The target is a DUF5625 domain-containing protein from Pseudomonas.

Target sequence: MKGFPFTLCVLCITPCGGAVKAADAAPLSLKTSGAVAGLSVRIAQGDSYSVRIDYYYPPADLAARKTLWEGAGGVQDNGAPFNVNLRIYDVDDAVVIQDRRISHPTLSSWGDGVLHAELSEVHLPRGRYQITVERRGSAGAIADYRAGVSLVKSW

Starting binder sequence: DIDIFEFAYDLMQLAFGVDFDRKDFEAELTPSGRLKVIAGGKRFRFTPEEYADLKREYARLKAAQ

The two are predicted to dock like this:
């Protein structure tokens, strides 16, 4: 069996360097400590990008939204109960350009049926990149929710 | 023409049940269509697509009252 589940490769949806929408997120399990999400992207236009965890809930389910809001660091200073390691590898130059530990990520935005926690804002020149997020620790009350990792054009 | 402060303020109360002091709440829609919110010292930033989702969410929450 492969060391990573089916999440190591993701569709490259926008070769022109546009934002990757939340629907294109690489799955990240909240049930298993050590879960890994992998995102392969091509940047056609150099810009600033945001790497985010995306937490999903049914849009009409306000109780689920509140559970995610409270457990993923909406207003609490402590953030989610886990840590992540973010690695960004420049495929073309064969170099790691970012390798960061983010403790207790907190929410940074939300949309219809989704809450977002920005892990890092990074400038990515034109090129090909592999982004890896490894989650460690308990997810507590949010463990049964679907989550993913995405890359979107920043501000 | 929408009042961005009142929209964001009311949305936060409806969506999460939180009641911020108005002096600790800021909201701004940038020329590029991005929404920025500061609520109780915590920063939130929304893309134009997310802002459109927030407007839809707001309408849904108001209809459910």

All structures and binding effects described here come from computation, not from measurement.

## Trial 1: position 42

What does K to R at position 42, in the binder's third strand, do? It gives a predicted gain and is carried into the working design. K42 lies against target G74 and V75 and hydrogen-bonds to T106. R42 rests on V75 and T106 and hydrogen-bonds to the backbone of G73, G74 and Q76. Arginine's branched tip can reach several carbonyls at once, which may help in this setting. Binder F16 also gains a backbone hydrogen bond to target K66.

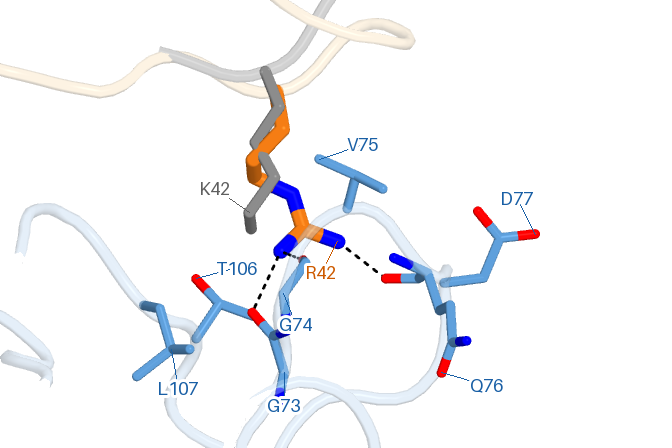
K to R at position 42 (old side chain gray, new orange), with target G73 to D77, T106 and L107 in blue. Each close-up shows one of several predicted models, with close polar atoms joined by dashes; the text counts only contacts that most of the models share.

## Trial 2: position 12

How does M to F at position 12, in the first helix, fare? The calculation finds little difference, so M12 stays. Methionine touches target W69 and W110, whereas phenylalanine touches only W110. Binder L11 moves against W110, but F16 loses its bond to K66, so the changes may cancel.

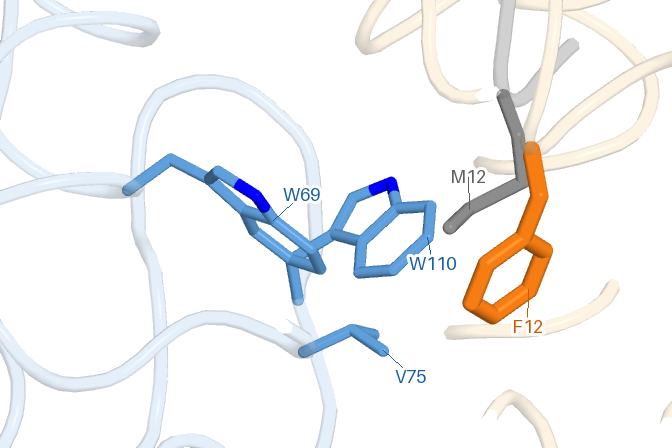
M to F at position 12, with target W69, V75 and W110.

## Trial 3: position 11

What follows from L to W at position 11, in the same helix? The replacement is computed to be unfavorable and is dropped. L11 only grazes target W110, while W11 lies against it. However, binder E57 loses its hydrogen bond to W110 and sits near the like charge of target D112. The bulky ring may disturb its surroundings more than its contact repays.

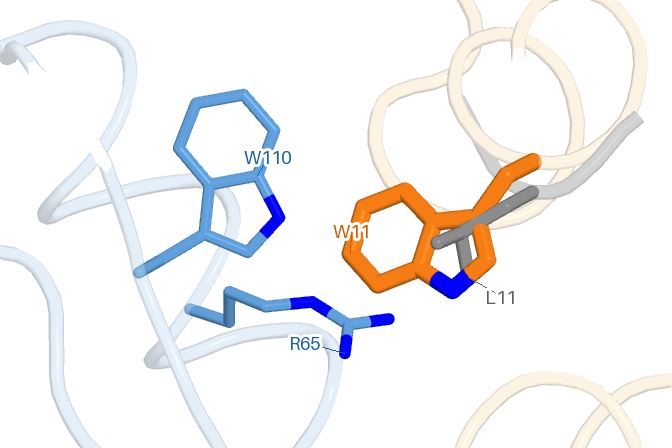
L to W at position 11, with target R65 and W110.

## Trial 4: position 11

What about L to Y at position 11? The predicted gain is large, and Y11 joins the working design. Where leucine scarcely reaches target W110, tyrosine both rests against it and hydrogen-bonds to it. Since tryptophan also makes contact, the benefit probably comes from a smaller ring with a well-placed hydroxyl.

The surroundings shift too. Binder V18, E50 and D53 gain contact with target W69, W110 and G111, respectively. Binder F44 leaves W69, F16 loses its bond to K66, and E50 loses a salt bridge with target R52.

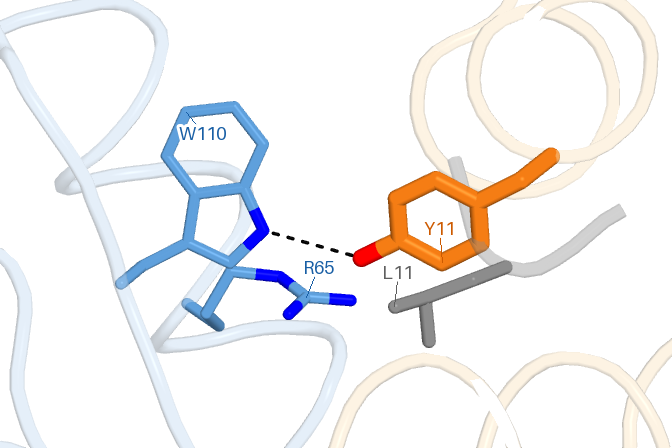
L to Y at position 11, with target R65 and W110.

## Trial 5: position 36

Does K to L at position 36, in the second strand, matter? It is computed to be neutral and is not kept. Neither side chain stays in touch with the target, so removing the charge has no evident effect on the interface.

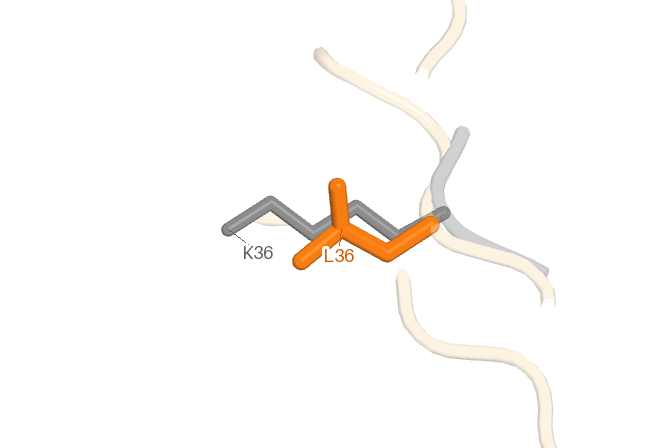
K to L at position 36, with no target residue near enough to draw.

## Trial 6: position 60

What is the effect of R to I at position 60, in the second helix? Predicted binding is about the same, and R60 remains. Neither residue holds a contact with the target. New contacts elsewhere, of binder R45 with target W155 and binder D53 with target D112, bring no clear benefit.

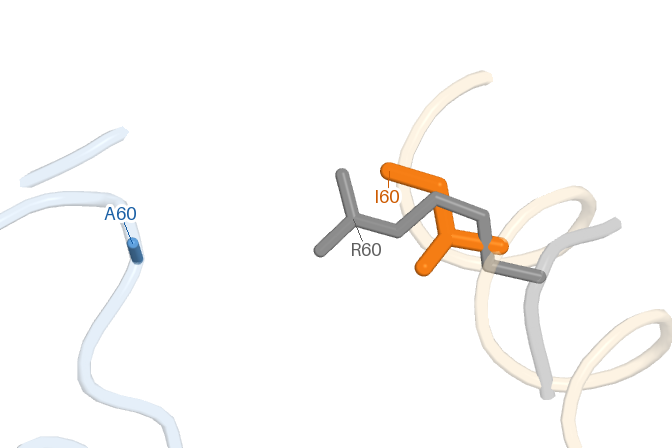
R to I at position 60, with target A60.

## Trial 7: position 42

What happens with R to K at position 42, now that Y11 is present? The calculation sees no clear change, so R42 stays. Here arginine hydrogen-bonds to the backbone of target G73, G74 and D77, and lysine does so with G74, V75 and D77. Either can evidently serve this loop, which suggests that arginine's earlier advantage depends on the rest of the design.

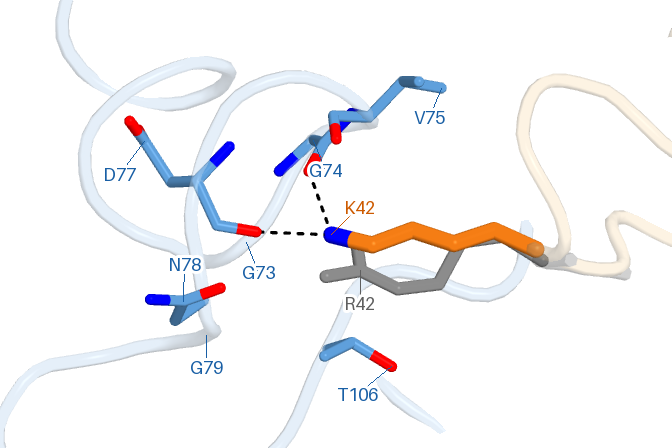
R to K at position 42, with target loop residues including G73, G74, V75 and D77.

## Trial 8: position 45

How is R to F at position 45, in the third strand, received? It is neither favored nor disfavored by the calculation, and is set aside. The salt bridges from R45 to target E118 and E121 disappear, but the main-chain hydrogen bond with target S108 survives. That backbone pairing may matter more than the charge.

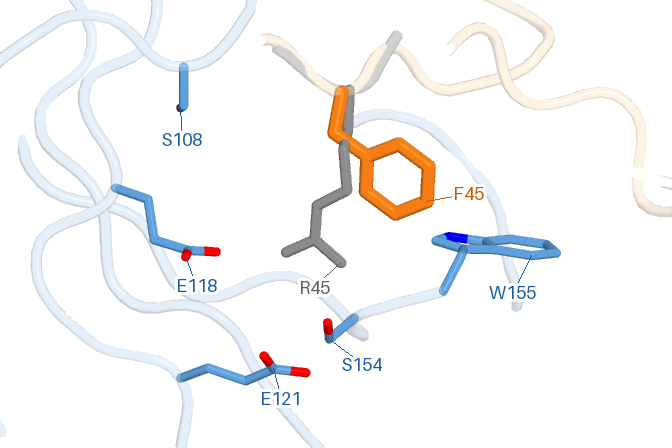
R to F at position 45, with target S108, E118, E121 and W155.

## Trial 9: positions 15, 28 and 42

What comes of combining A to F at position 15, E to K at position 28 and R to I at position 42? The result is a large predicted loss, and none is kept. In the first helix, A15 only brushes target R65, whereas F15 presses against R65, W69 and W110. Binder F16 and V18 meanwhile lose contact with R65 and W69, respectively, which suggests crowding. I42 gives up arginine's bonds to the target loop and hardly reaches it. Position 28, in the first strand, stays clear of the target. No single replacement can be blamed.

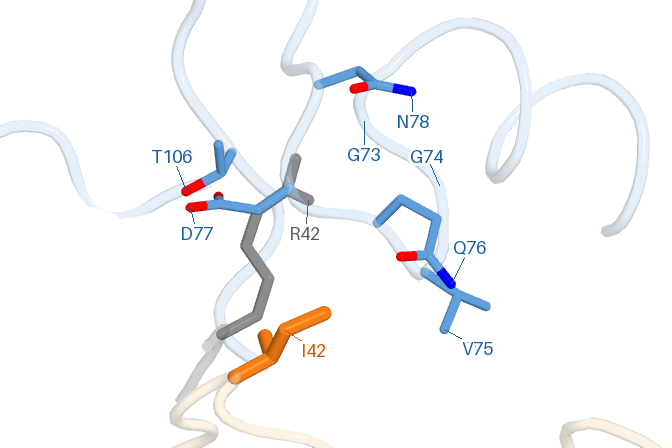
R to I at position 42, with target G73 to N78 and T106.

## Trial 10: position 43

Does L in place of R at position 43, in the third strand, change anything? The computed effect is negligible, and R43 stays. Arginine skims target L107 and S108, and leucine skims only S108, so little contact is at stake.

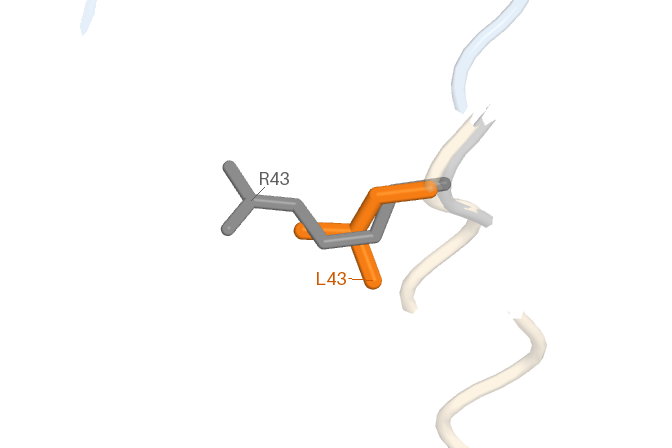
R to L at position 43, with no target residue close enough to show.

## Trial 11: position 60

How does R to L at position 60 compare? It is computed to be neutral and is not adopted. Like arginine and isoleucine, leucine finds no lasting partner on the target, which probably explains the indifference.

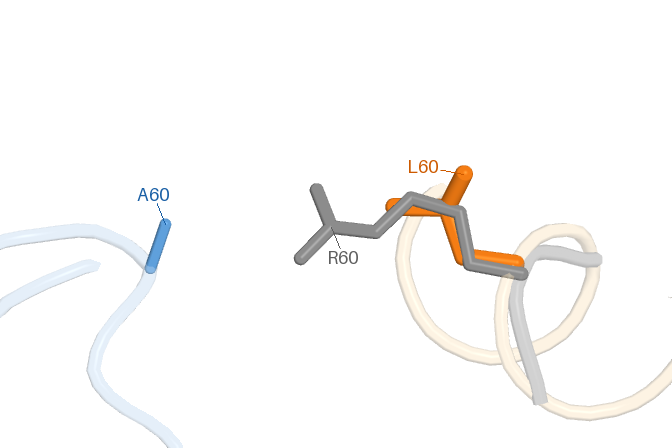
R to L at position 60, with target A60.

## Trial 12: position 50

What does E to V at position 50, in the second helix, do? It is strongly disfavored by the calculation and is discarded. E50 hydrogen-bonds to target S109 and H116 and lies against W110. Valine is shorter and has no polar group to accept those bonds, a likely cause of the loss. The variant's placement on the target is too uncertain for its contacts to be described.

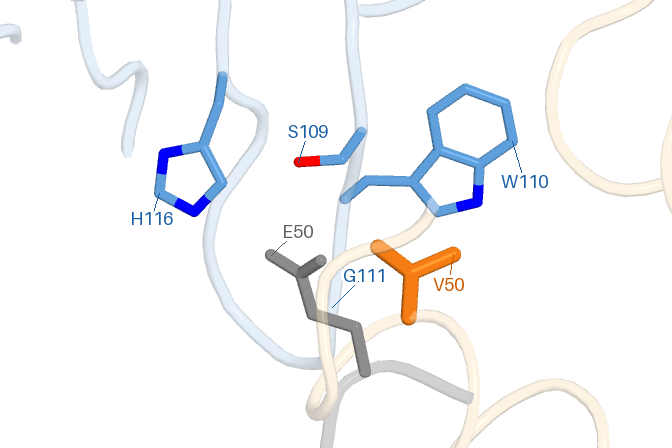
E to V at position 50, with the variant overlaid on the earlier design's pose beside target S109, W110, G111 and H116.

## Trial 13: positions 12, 15 and 34

How do M to K at position 12, A to F at position 15 and R to S at position 34 fare together? They are computed to be highly unfavorable, and the working design stands. K12 brings a charge to where methionine touched target W69 and W110, and only grazes W110. F15 lies against target R65, while binder V18 again leaves W69. In the second strand, S34 loses arginine's hydrogen bond to the backbone of target S154 and most of its contact with W155. Poorer coverage of the tryptophans is a plausible cause, but the replacements' shares are unknown.

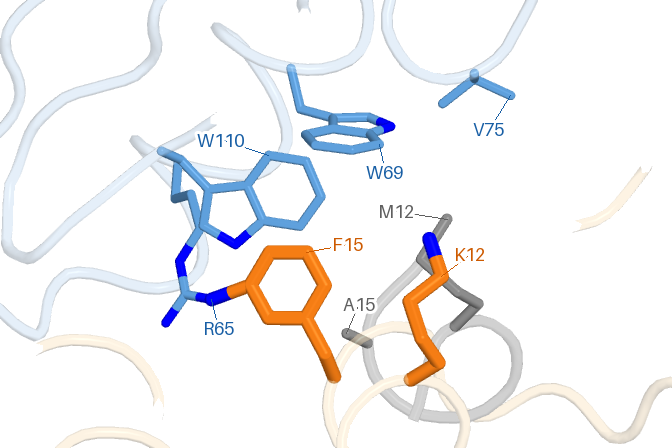
A to F at position 15 and M to K at position 12, with target R65, W69, V75 and W110.

## Trial 14: positions 12, 42 and 44

What results from M to G at position 12, R to V at position 42 and F to M at position 44? A large predicted loss follows, so all are dropped. G12 has no side chain to cover target W69 and W110, and glycine tends to weaken helices. V42 touches target V75 but lacks arginine's hydrogen bonds. In the third strand, M44 keeps phenylalanine's contacts with V75, S108 and W110 but loses L107. Binder D53 also lets go of target G111 and D112. Any of these could contribute.

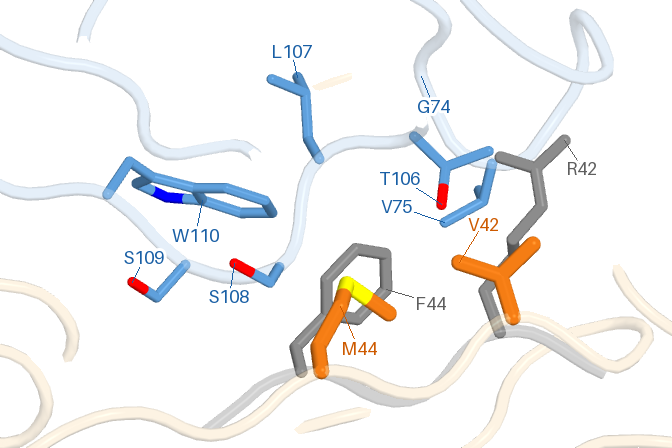
R to V at position 42 and F to M at position 44, with target G74, V75 and T106 to W110.

## Trial 15: positions 36, 43 and 57

What is the outcome of K to L at position 36, R to T at position 43 and E to D at position 57? The calculation favors the set, and all three enter the working design. L36 now rests against target W155, which K36 did not. T43, like arginine, only skims target L107 and S108. In the second helix, the shorter D57 preserves the salt bridge with target R65.

Elsewhere, binder R45 trades its salt bridge with target E121 for contact with W155, and binder F46 and F16 gain backbone hydrogen bonds to W155 and K66, respectively. A closer fit around W155 may explain the gain, but L36 alone was neutral, so the credit belongs to the set.

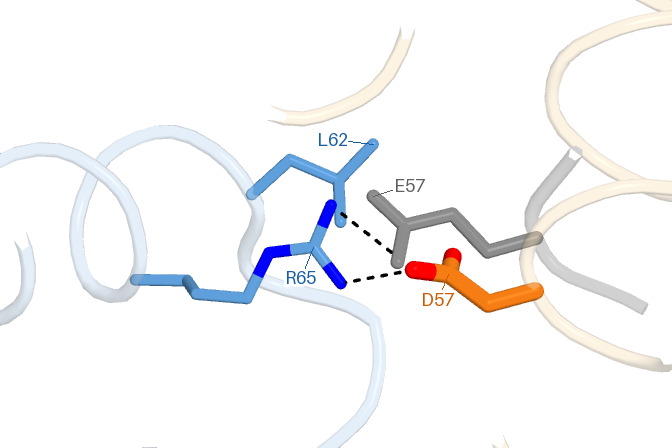
E to D at position 57, with target L62 and R65.

## Trial 16: position 6

Does E to D at position 6, in the first helix, have an effect? The prediction scarcely moves, and E6 is retained. Neither acid engages the target. Binder R42 adds a hydrogen bond to the backbone of target Q76, without evident benefit.

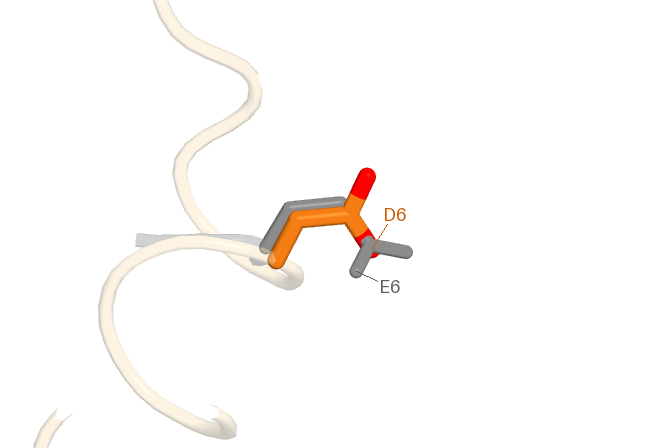
E to D at position 6, with no target residue within drawing range.

## Trial 17: position 60

What does R to Q at position 60 bring? There is no clear predicted gain or loss, so R60 stays. Its faint contacts with target A60 and D112 vanish, as does the bond from binder F16 to target K66. Polar and nonpolar side chains alike seem tolerated at this edge.

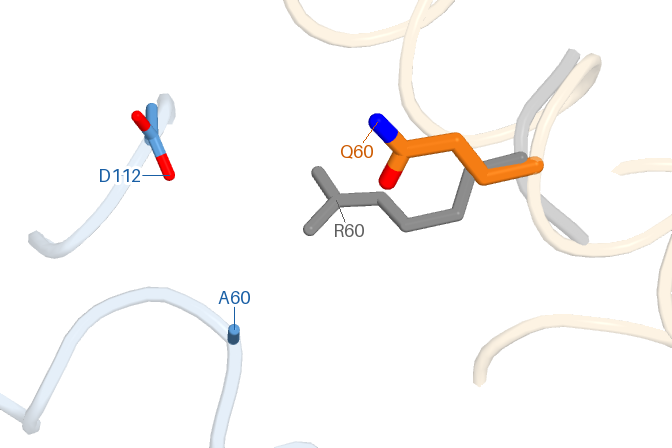
R to Q at position 60, with target A60 and D112.

## Trial 18: position 42

How does R to L at position 42 turn out? It is computed to be roughly neutral and is not kept. Leucine loses arginine's hydrogen bonds to target G73, G74 and D77 but nestles against G74, V75 and Q76, while binder E50 regains its salt bridge with target R52. These contacts may compensate. Losing arginine's bonds is therefore unlikely to explain, by itself, the losses in trials 9 and 14.

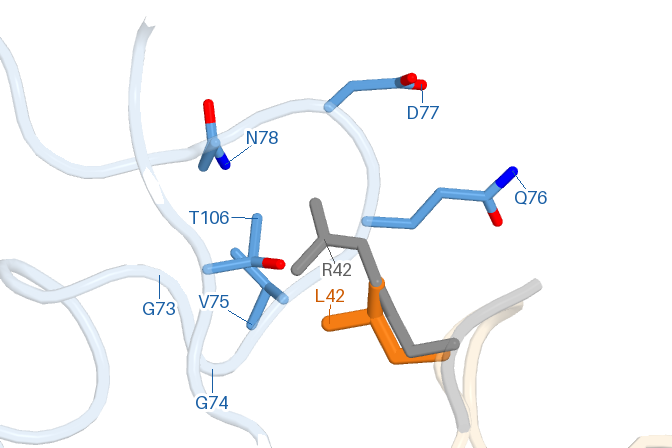
R to L at position 42, with target G73 to N78 and T106.

## Trial 19: positions 5, 16 and 34

What happens with F to K at position 5, F to L at position 16 and R to K at position 34? Together they leave predicted binding about level, and none is adopted. In the first helix, position 5 stays away from the target. L16 keeps phenylalanine's contact with target W69 and adds V75, but loses R65, K66 and W110. Binder A15 moves against W69, perhaps compensating. K34 lies along target W155 as arginine does.

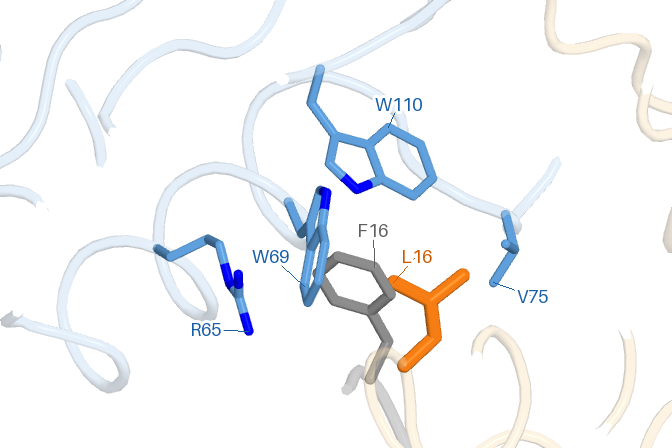
F to L at position 16, with target R65, W69, V75 and W110.

## The resulting design

The best design overall is that of trial 15, carrying Y11, L36, R42, T43 and D57. It shows a large predicted gain over the start, and its interface is modelled with confidence.

Final binder sequence: DIDIFEFAYDYMQLAFGVDFDRKDFEAELTPSGRLLVIAGGRTFRFTPEEYADLKRDYARLKAAQ

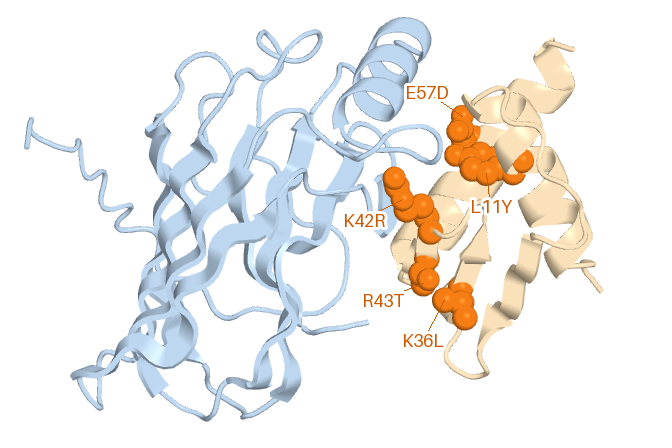
The final complex, with the target pale blue, the binder pale orange and side chains that differ from the start as orange spheres.

## What the predictions favor

The interface centers on target W110, surrounded by binder Y11, M12, F16, F44, F46, E50 and L54, with F16 and V18 covering target W69. The predictions favor mostly nonpolar side chains here, with polar groups at particular spots: tyrosine at position 11, bonding to W110, and glutamate at position 50, bonding to target S109 and H116.

Around this core, the favored design pairs the backbone of position 45 with target S108, sets an acid at position 57 against target R65, and flanks target W155 with T30, R34, L36 and R45. Position 42 accepts arginine or lysine bonding to the target loop near G74, or leucine resting against it. Positions 6, 43 and 60 tolerate the replacements tried.

The clearest things to avoid are tryptophan at position 11 and valine at position 50. Phenylalanine at 15, lysine or glycine at 12, serine at 34, isoleucine or valine at 42 and methionine at 44 also merit caution, though they appear only within strongly disfavored combinations.